Client: Which surface of my target, a bacterial hemerythrin-like domain-containing protein, does this 65-residue minibinder cover?

Target: MLLKIGQRPDHGFDEPLGLLSDCHRRIEHFLKVLHLIVREAAGGPLTPAQASQFEGALAYFATAAPRHTADEEESLFPRLKRTGDQAARSLIETLERLEHDHTIADDHHRRVDTLARRWLTEGRLPAGDLAELRGRLSELESLYRAHITVEDEELFPAAARILSRDELRQIGQEMASRRLEPRS

Starting binder: SEEEEEERKKLKLELAELFYQLENAKERLLMMKSSGEVDEKEIKEIKKEIAKLMKEIAKAIKKLA

Predicted complex (target, then binder):
């Protein structure tokens, strides 16, 4: 199922795995927005529309994306780790790799945010900083492509088979509670 | 009371769902404006949805007060 541009997300907190997959479509979109702006403006002046889109994508990665990571690492992954047995050993290794991916992505996002906000403030970005920004975005694209594929095509279907309805309900409740907490 | 505590939990879940829908609507609006396929009618509908959600959020917050 694909989320069309402008359509409402298909899932709520009563379907937490679907909600997580919906978030992946947003991560993919906003990363493309960042790539496009960097390619089109090439470190030069940003149009008002480009600046607005840049700010929006940066805000997404500063707020909603960290909540998505917390949903996975604080609610979903711990429950999957608790069901681990000999047959699920490869699952544990997969979860550890996915958690490592989040750490790597966080570092890239911090630097992307710094460079992008400097560009927004100063109206241009020097060539050296632009080269770093492009490199960081390329690393994020490769990382997310592999990460999301594993989650959408392997992890979430496995979680749907492994976790009970009550466990899924609990995950959804925890996810909802995170949206009531102050964040950025 | 136990009934009051359950009603507050229910309202908090409703509020969380409303915040989620609002953030998603704002993201959908940004996605529409940032794409090459701009639909003016759909933009107007998303803006209406945002306004409705903000009113519903205000009502839910008032009930929790």
């Amino acid at each position: 199922m694909l989320l069309k541009i402008g359509q409402r997300p298909d899932h709520g907190f009563d379907e937490p795995l679907g909600l997580l997959s919906d978030c992946h479509r947003r991560i993919e979109h906003f990363l493309k927005v960042l790539h496009l702006i960097v390619r089109e403006a090439a470190g030069g002046p940003l149009t008002p529309a480009q600046a607005s889109q840049f700010e929006g994508a940066l805000a997404y990665f500063a707020t909603a994306a960290p909540r998505h990571t917390a949903d996975e690492e604080e609610s979903l992954f711990p429950r999957l780790k608790r069901t681990g047995d000999q047959a699920a050993r490869s699952l544990i290794e997969t979860l550890e790799r996915l958690e490592h991916d989040h750490t790597i992505a966080d570092d890239h996002h911090r630097r992307v945010d710094t460079l992008a906000r400097r560009w927004l403030t100063e109206g241009r970005l020097p060539a050296g900083d632009l080269a770093e920004l492009r490199g960081r975005l390329s690393e994020l694209e490769s990382l997310y492509r592999a990460h999301i594929t594993v989650e959408d095509e392997e992890l979430f279907p496995a979680a749907a088979r492994i976790l009970s309805r009550d466990e899924l309900r609990q995950i959804g409740q925890e996810m909802a509670s995170r949206r009531l907490e102050p964040r950025s | 009371s136990e009934e009051e505590e359950e009603e507050r939990k229910k309202l908090k879940l409703e509020l969380a769902e409303l915040f989620y829908q609002l953030e998603n609507a704002k993201e959908r609006l940004l996605m529409m404006k940032s794409s090459g396929e701009v639909d003016e009618k759909e933009i107007k509908e998303i803006k209406k949805e945002i306004a409705k959600l903000m009113k519903e959020i205000a009502k839910a917050i008032k009930k929790l007060a």

Consultant: A patch of several helices and the N-terminal loop, mainly through the binder's first helix. Every structure and effect on binding here is computed, not measured.

Client: For the first trial, what's the verdict on E5->R, at a helix 1 position with no steady target contact?

Consultant: Neutral: predicted binding is about unchanged. Arginine finds no partner either, so the starting binder remains the working design.

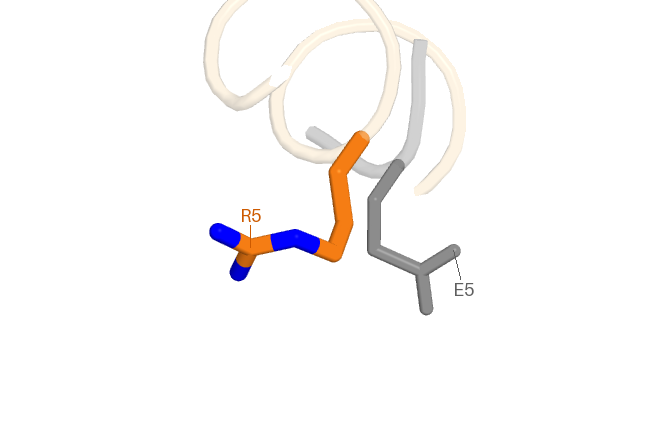
E5->R has no target residue near enough to draw; close-ups show old side chains gray, new ones orange and target residues blue. Here and below, any dashes link polar atoms that lie close in one sampled model; a bond that most other predictions lack is treated as absent in the text.

Client: Binder E42, in helix 2, grazes target G6. Is E42->Q worth synthesizing for tighter binding?

Consultant: Probably not; modelled binding looks unchanged. Glutamine only brushes target I5 and G6, and isn't kept.

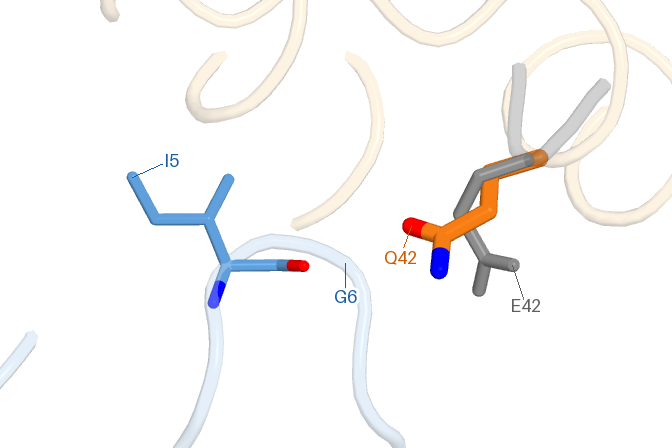
E42->Q beside target I5 and G6.

Client: Binder Y20 rests against target F13 and L19. Would Y20->Q help or hurt?

Consultant: Help, by prediction, so it enters the working design. Glutamine keeps target F13, loses L19 and hydrogen-bonds to R179, a polar pairing that may explain the gain. Elsewhere, binder K12 meets target L180, and binder E23 forms a salt bridge with target R67.

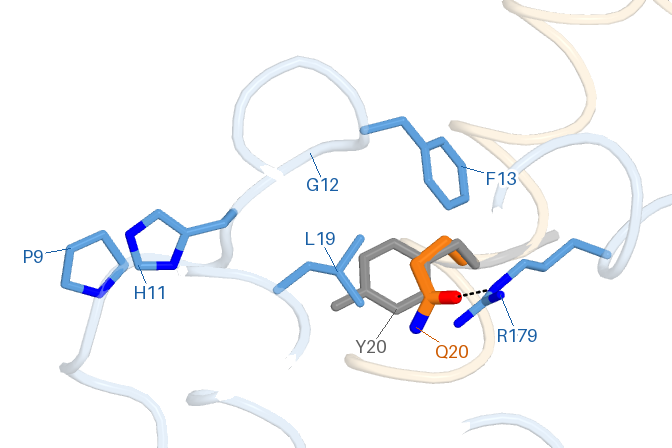
Y20->Q among target F13, L19 and R179.

Client: What's the verdict on F19->K, N24->Q, M31->P and K33->Y together? The originals respectively contact target L180; D10 and R26; H29 and F30; and Q53, through a backbone hydrogen bond.

Consultant: Unfavourable, with far weaker predicted binding. The binder shifts: its K19 keeps target L180, Q24 keeps only R26, P31 moves to Q53, and Y33 has no steady partner. Binder S34 also loses target H29 and Q53. Proline may distort helix 1, though this trial doesn't isolate it.

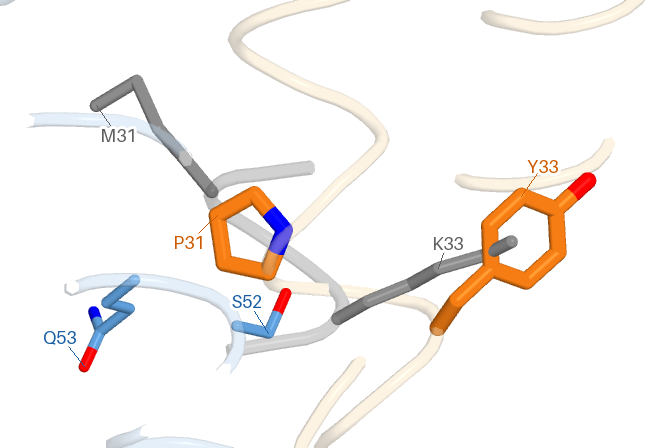
M31->P and K33->Y near target S52 and Q53, with the old binder laid onto the new pose.

Client: Is E23->K worth making? That glutamate pairs with target R67.

Consultant: No, it's predicted to bind far worse, and no reliable placement emerges. Lysine probably replaces attraction to the arginine with repulsion. E23 stays.

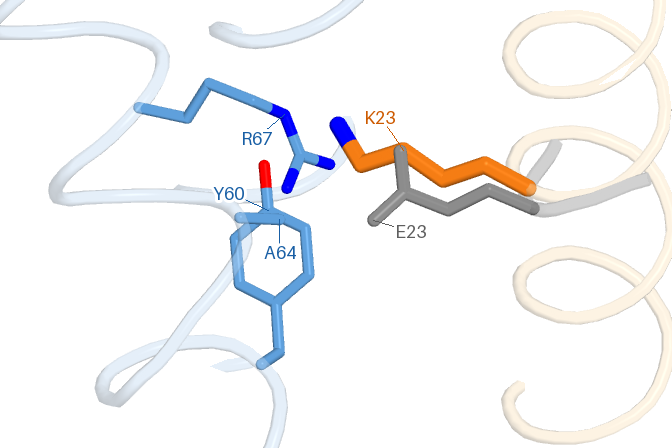
E23->K, laid onto the earlier pose, near target Y60, A64 and R67.

Client: Would combining K12->L, E17->L, M31->R and E42->K help or hurt? Binder K12 touches target L180, E17 contacts target F13 and hydrogen-bonds to its backbone, M31 lies against target H29 and F30, and E42 grazes target K4 and I5.

Consultant: Hurt, severely, in the prediction. Without a trustworthy pose, I can't describe new contacts. Losing that hydrogen bond or bringing arginine near target R26 could contribute, but neither is tested alone.

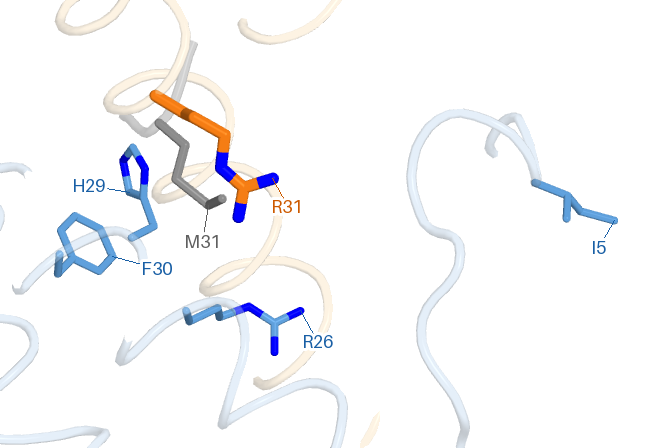
M31->R with target I5, R26, H29 and F30.

Client: Binder L30 sits against target F30 and G56. What's the verdict on L30->E?

Consultant: Neutral for computed binding, so leucine stays. Glutamate still touches target F30, perhaps through its methylene groups.

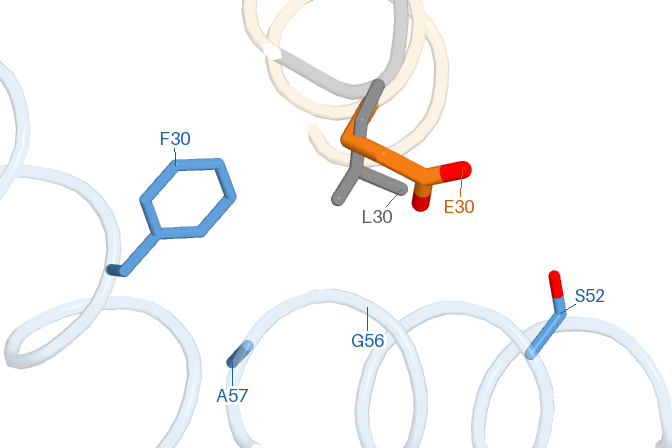
L30->E near target F30 and G56.

Client: Is a variant with E17->K, E27->S, S34->T and K55->A worth synthesizing? Binder E17 holds target F13; E27 touches target Y60 and salt-bridges R26; S34 hydrogen-bonds to target H29 and touches Q53; K55 has no steady partner.

Consultant: Probably not; predicted binding is similar, and none is adopted. Binder K17 touches target F13 without the backbone bond, S27 meets target R26 and F30, T34 adds target V33, and A55 stays unengaged. Gains and losses might be cancelling.

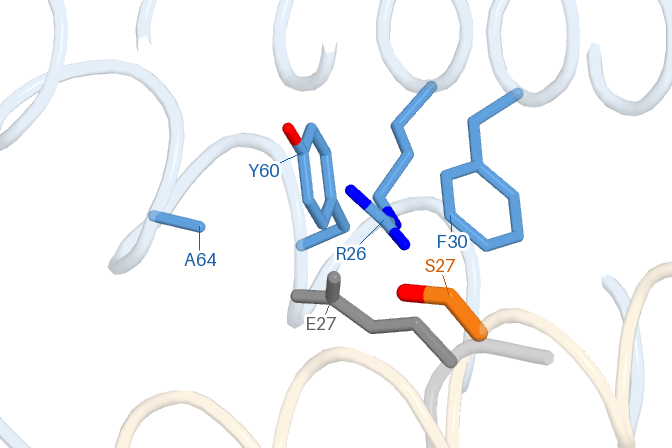
E27->S with target R26, F30, Y60 and A64.

Client: Would E27->S alone help or hurt, given glutamate's contacts with target R26 and Y60?

Consultant: Help, the prediction says, and it joins the working design. Serine gives up the salt bridge and Y60 but touches target R26 and F30, while binder Q20 reaches target L19. A smaller residue may let the helix settle better, a benefit the previous trial's other mutations apparently offset.

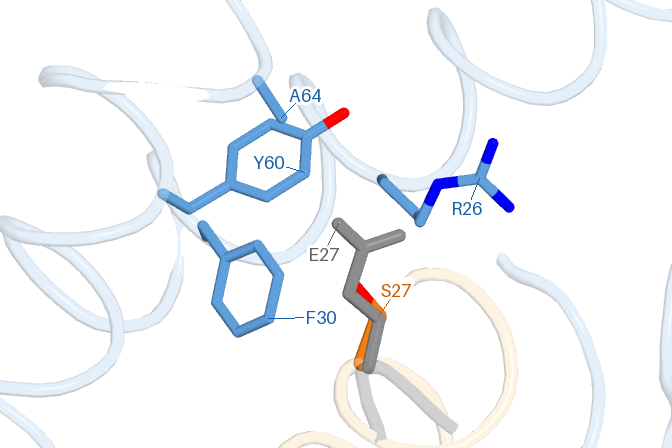
E27->S alone, beside target R26, F30, Y60 and A64.

Client: What's the verdict on E17->R, F19->S, L30->N and S34->D? The originals respectively contact target F13; L180; F30 and G56; and H29 and Q53.

Consultant: Unfavourable, with weaker modelled binding. Binder R17 loses the backbone bond to target F13, S19 merely skims target R179, and N30 keeps only target F30. Binder D34 hydrogen-bonds to target H29 and Q53, but binder K33 loses its bond to Q53. The combined losses probably outweigh that gain.

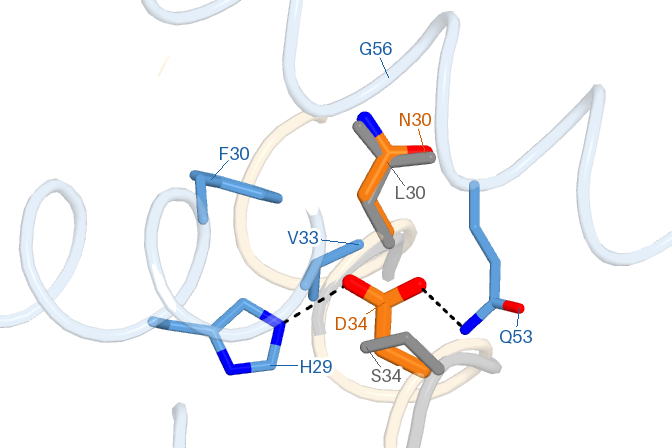
S34->D and L30->N near target H29, F30, V33 and Q53.

Client: Is combining L13->M, F19->L, R28->E and L30->E worth a synthesis? Binder L13 touches target F13, F19 touches target L180, R28 currently lacks a steady partner, and L30 meets target F30 and G56.

Consultant: Yes, likely: predicted binding improves, and all four carry forward. Binder M13 spans target F13, Q173 and A176, and E28 reaches target L2. Binder L19 only grazes target R179 and L180, E30 keeps target F30, and S27 loses target R26. Methionine's flexible reach may help, but credit belongs to the set.

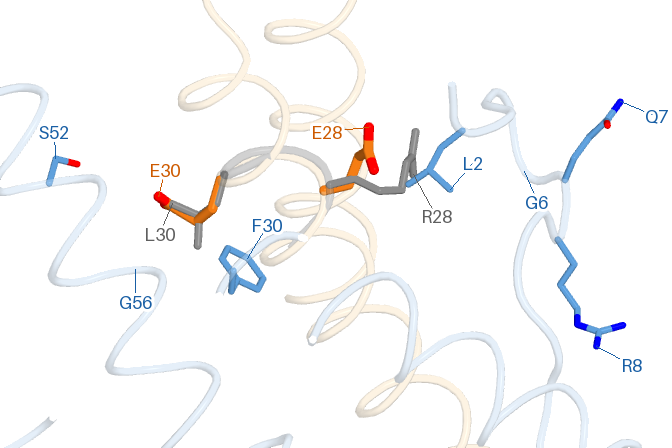
L30->E and R28->E with target L2, R8 and F30.

Client: Would A16->W, L19->F, S27->L and S34->F help or hurt? Binder A16 nestles among target F13, A176 and L180, L19 skims target R179 and L180, S27 meets target F30, and S34 meets target Q53.

Consultant: Hurt: predicted binding is far worse, with no dependable pose. Crowding is plausible, especially from tryptophan in alanine's small space. Phenylalanine at 19 is less suspect, since earlier working designs carry it.

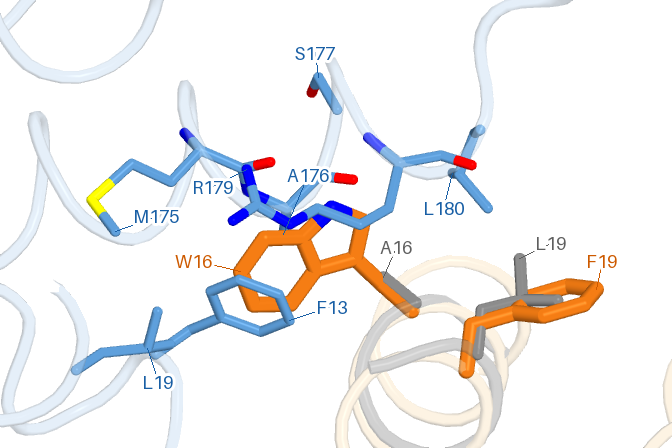
A16->W and L19->F, laid onto the earlier pose, near target F13, A176, R179 and L180.

Client: What's the verdict on A58->V, in helix 2 without steady target contact?

Consultant: Neutral; expected binding hardly moves. Valine doesn't engage the target either, so alanine stays.

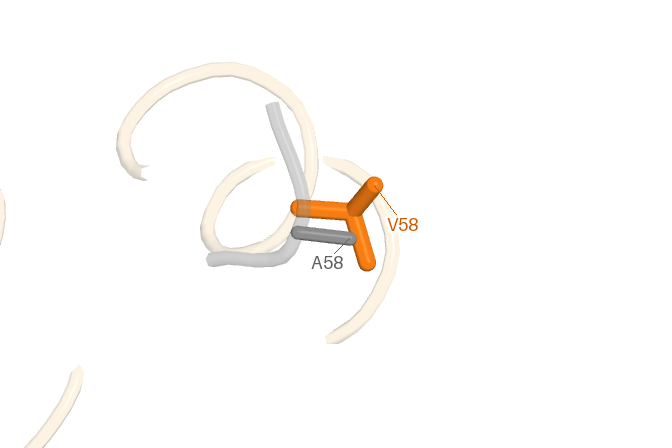
A58->V, with no target residue close enough to draw.

Client: Is E17->M with M31->Q, E42->Q and E45->Y worth making? Binder E17 bonds to target F13's backbone, M31 touches target H29, E42 now salt-bridges target K4, and E45 has no steady partner.

Consultant: No, it's predicted to bind worse. Binder M17 and Q31 retain target F13 and H29 respectively, while Q42 and Y45 make no lasting contact. The lost hydrogen bond and salt bridge may be responsible, along with binder Q20 leaving target L19.

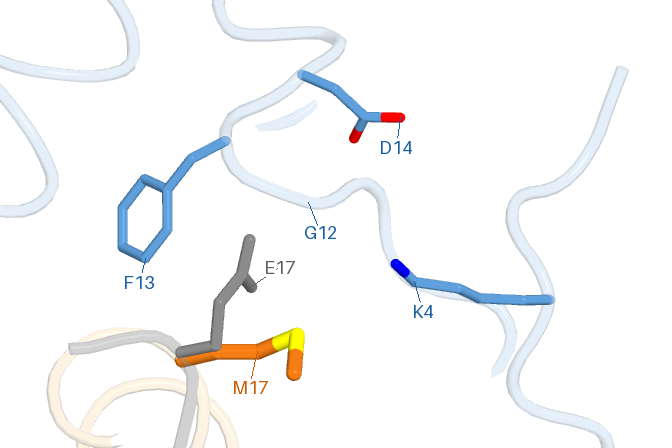
E17->M near target K4, G12, F13 and D14.

Client: Binder M54, in helix 2, has no steady target contact. Would M54->E help or hurt?

Consultant: Neither, really, by prediction. Glutamate also finds no partner and isn't kept.

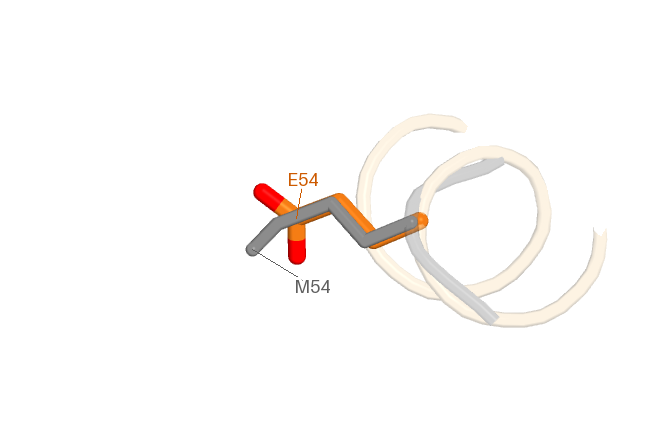
M54->E, with no target residue within drawing range.

Client: Which design is best overall?

Consultant: The one carrying L13->M, F19->L, Y20->Q, E27->S, R28->E and L30->E. It's predicted to bind far better than the start, with a confidently modelled interface.

Final binder: SEEEEEERKKLKMELAELLQQLENAKSELEMMKSSGEVDEKEIKEIKKEIAKLMKEIAKAIKKLA

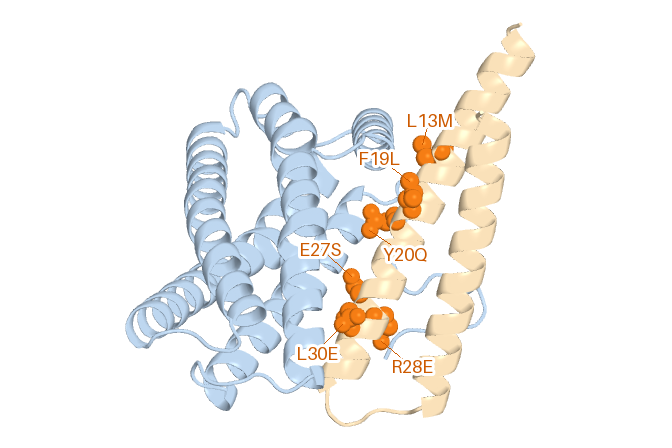
The final complex, with the target pale blue, the binder pale orange and side chains that differ from the start as orange spheres.

Client: So what does this target want from a binder?

Consultant: The predictions favour an interface carried by helix 1. At one end, nonpolar binder M13, L15 and small A16 cover the patch around target F13, A176 and L180. The middle has the clearest support, from single mutations: glutamine at 20 for target R179, glutamate at 23 for target R67, and small serine at 27 beside target F30.

Less directly, they favour keeping hydrogen bonds from binder E17 to target F13's backbone and from binder N24 to target D10 and R26, with binder M31 against target H29 and binder S34 beside target Q53. They argue against lysine at 23 and, from grouped mutations only, against proline within helix 1 or bulky residues at 16, 27 and 34. Mutations away from the interface, at 5, 54 and 58, bring no predicted gain.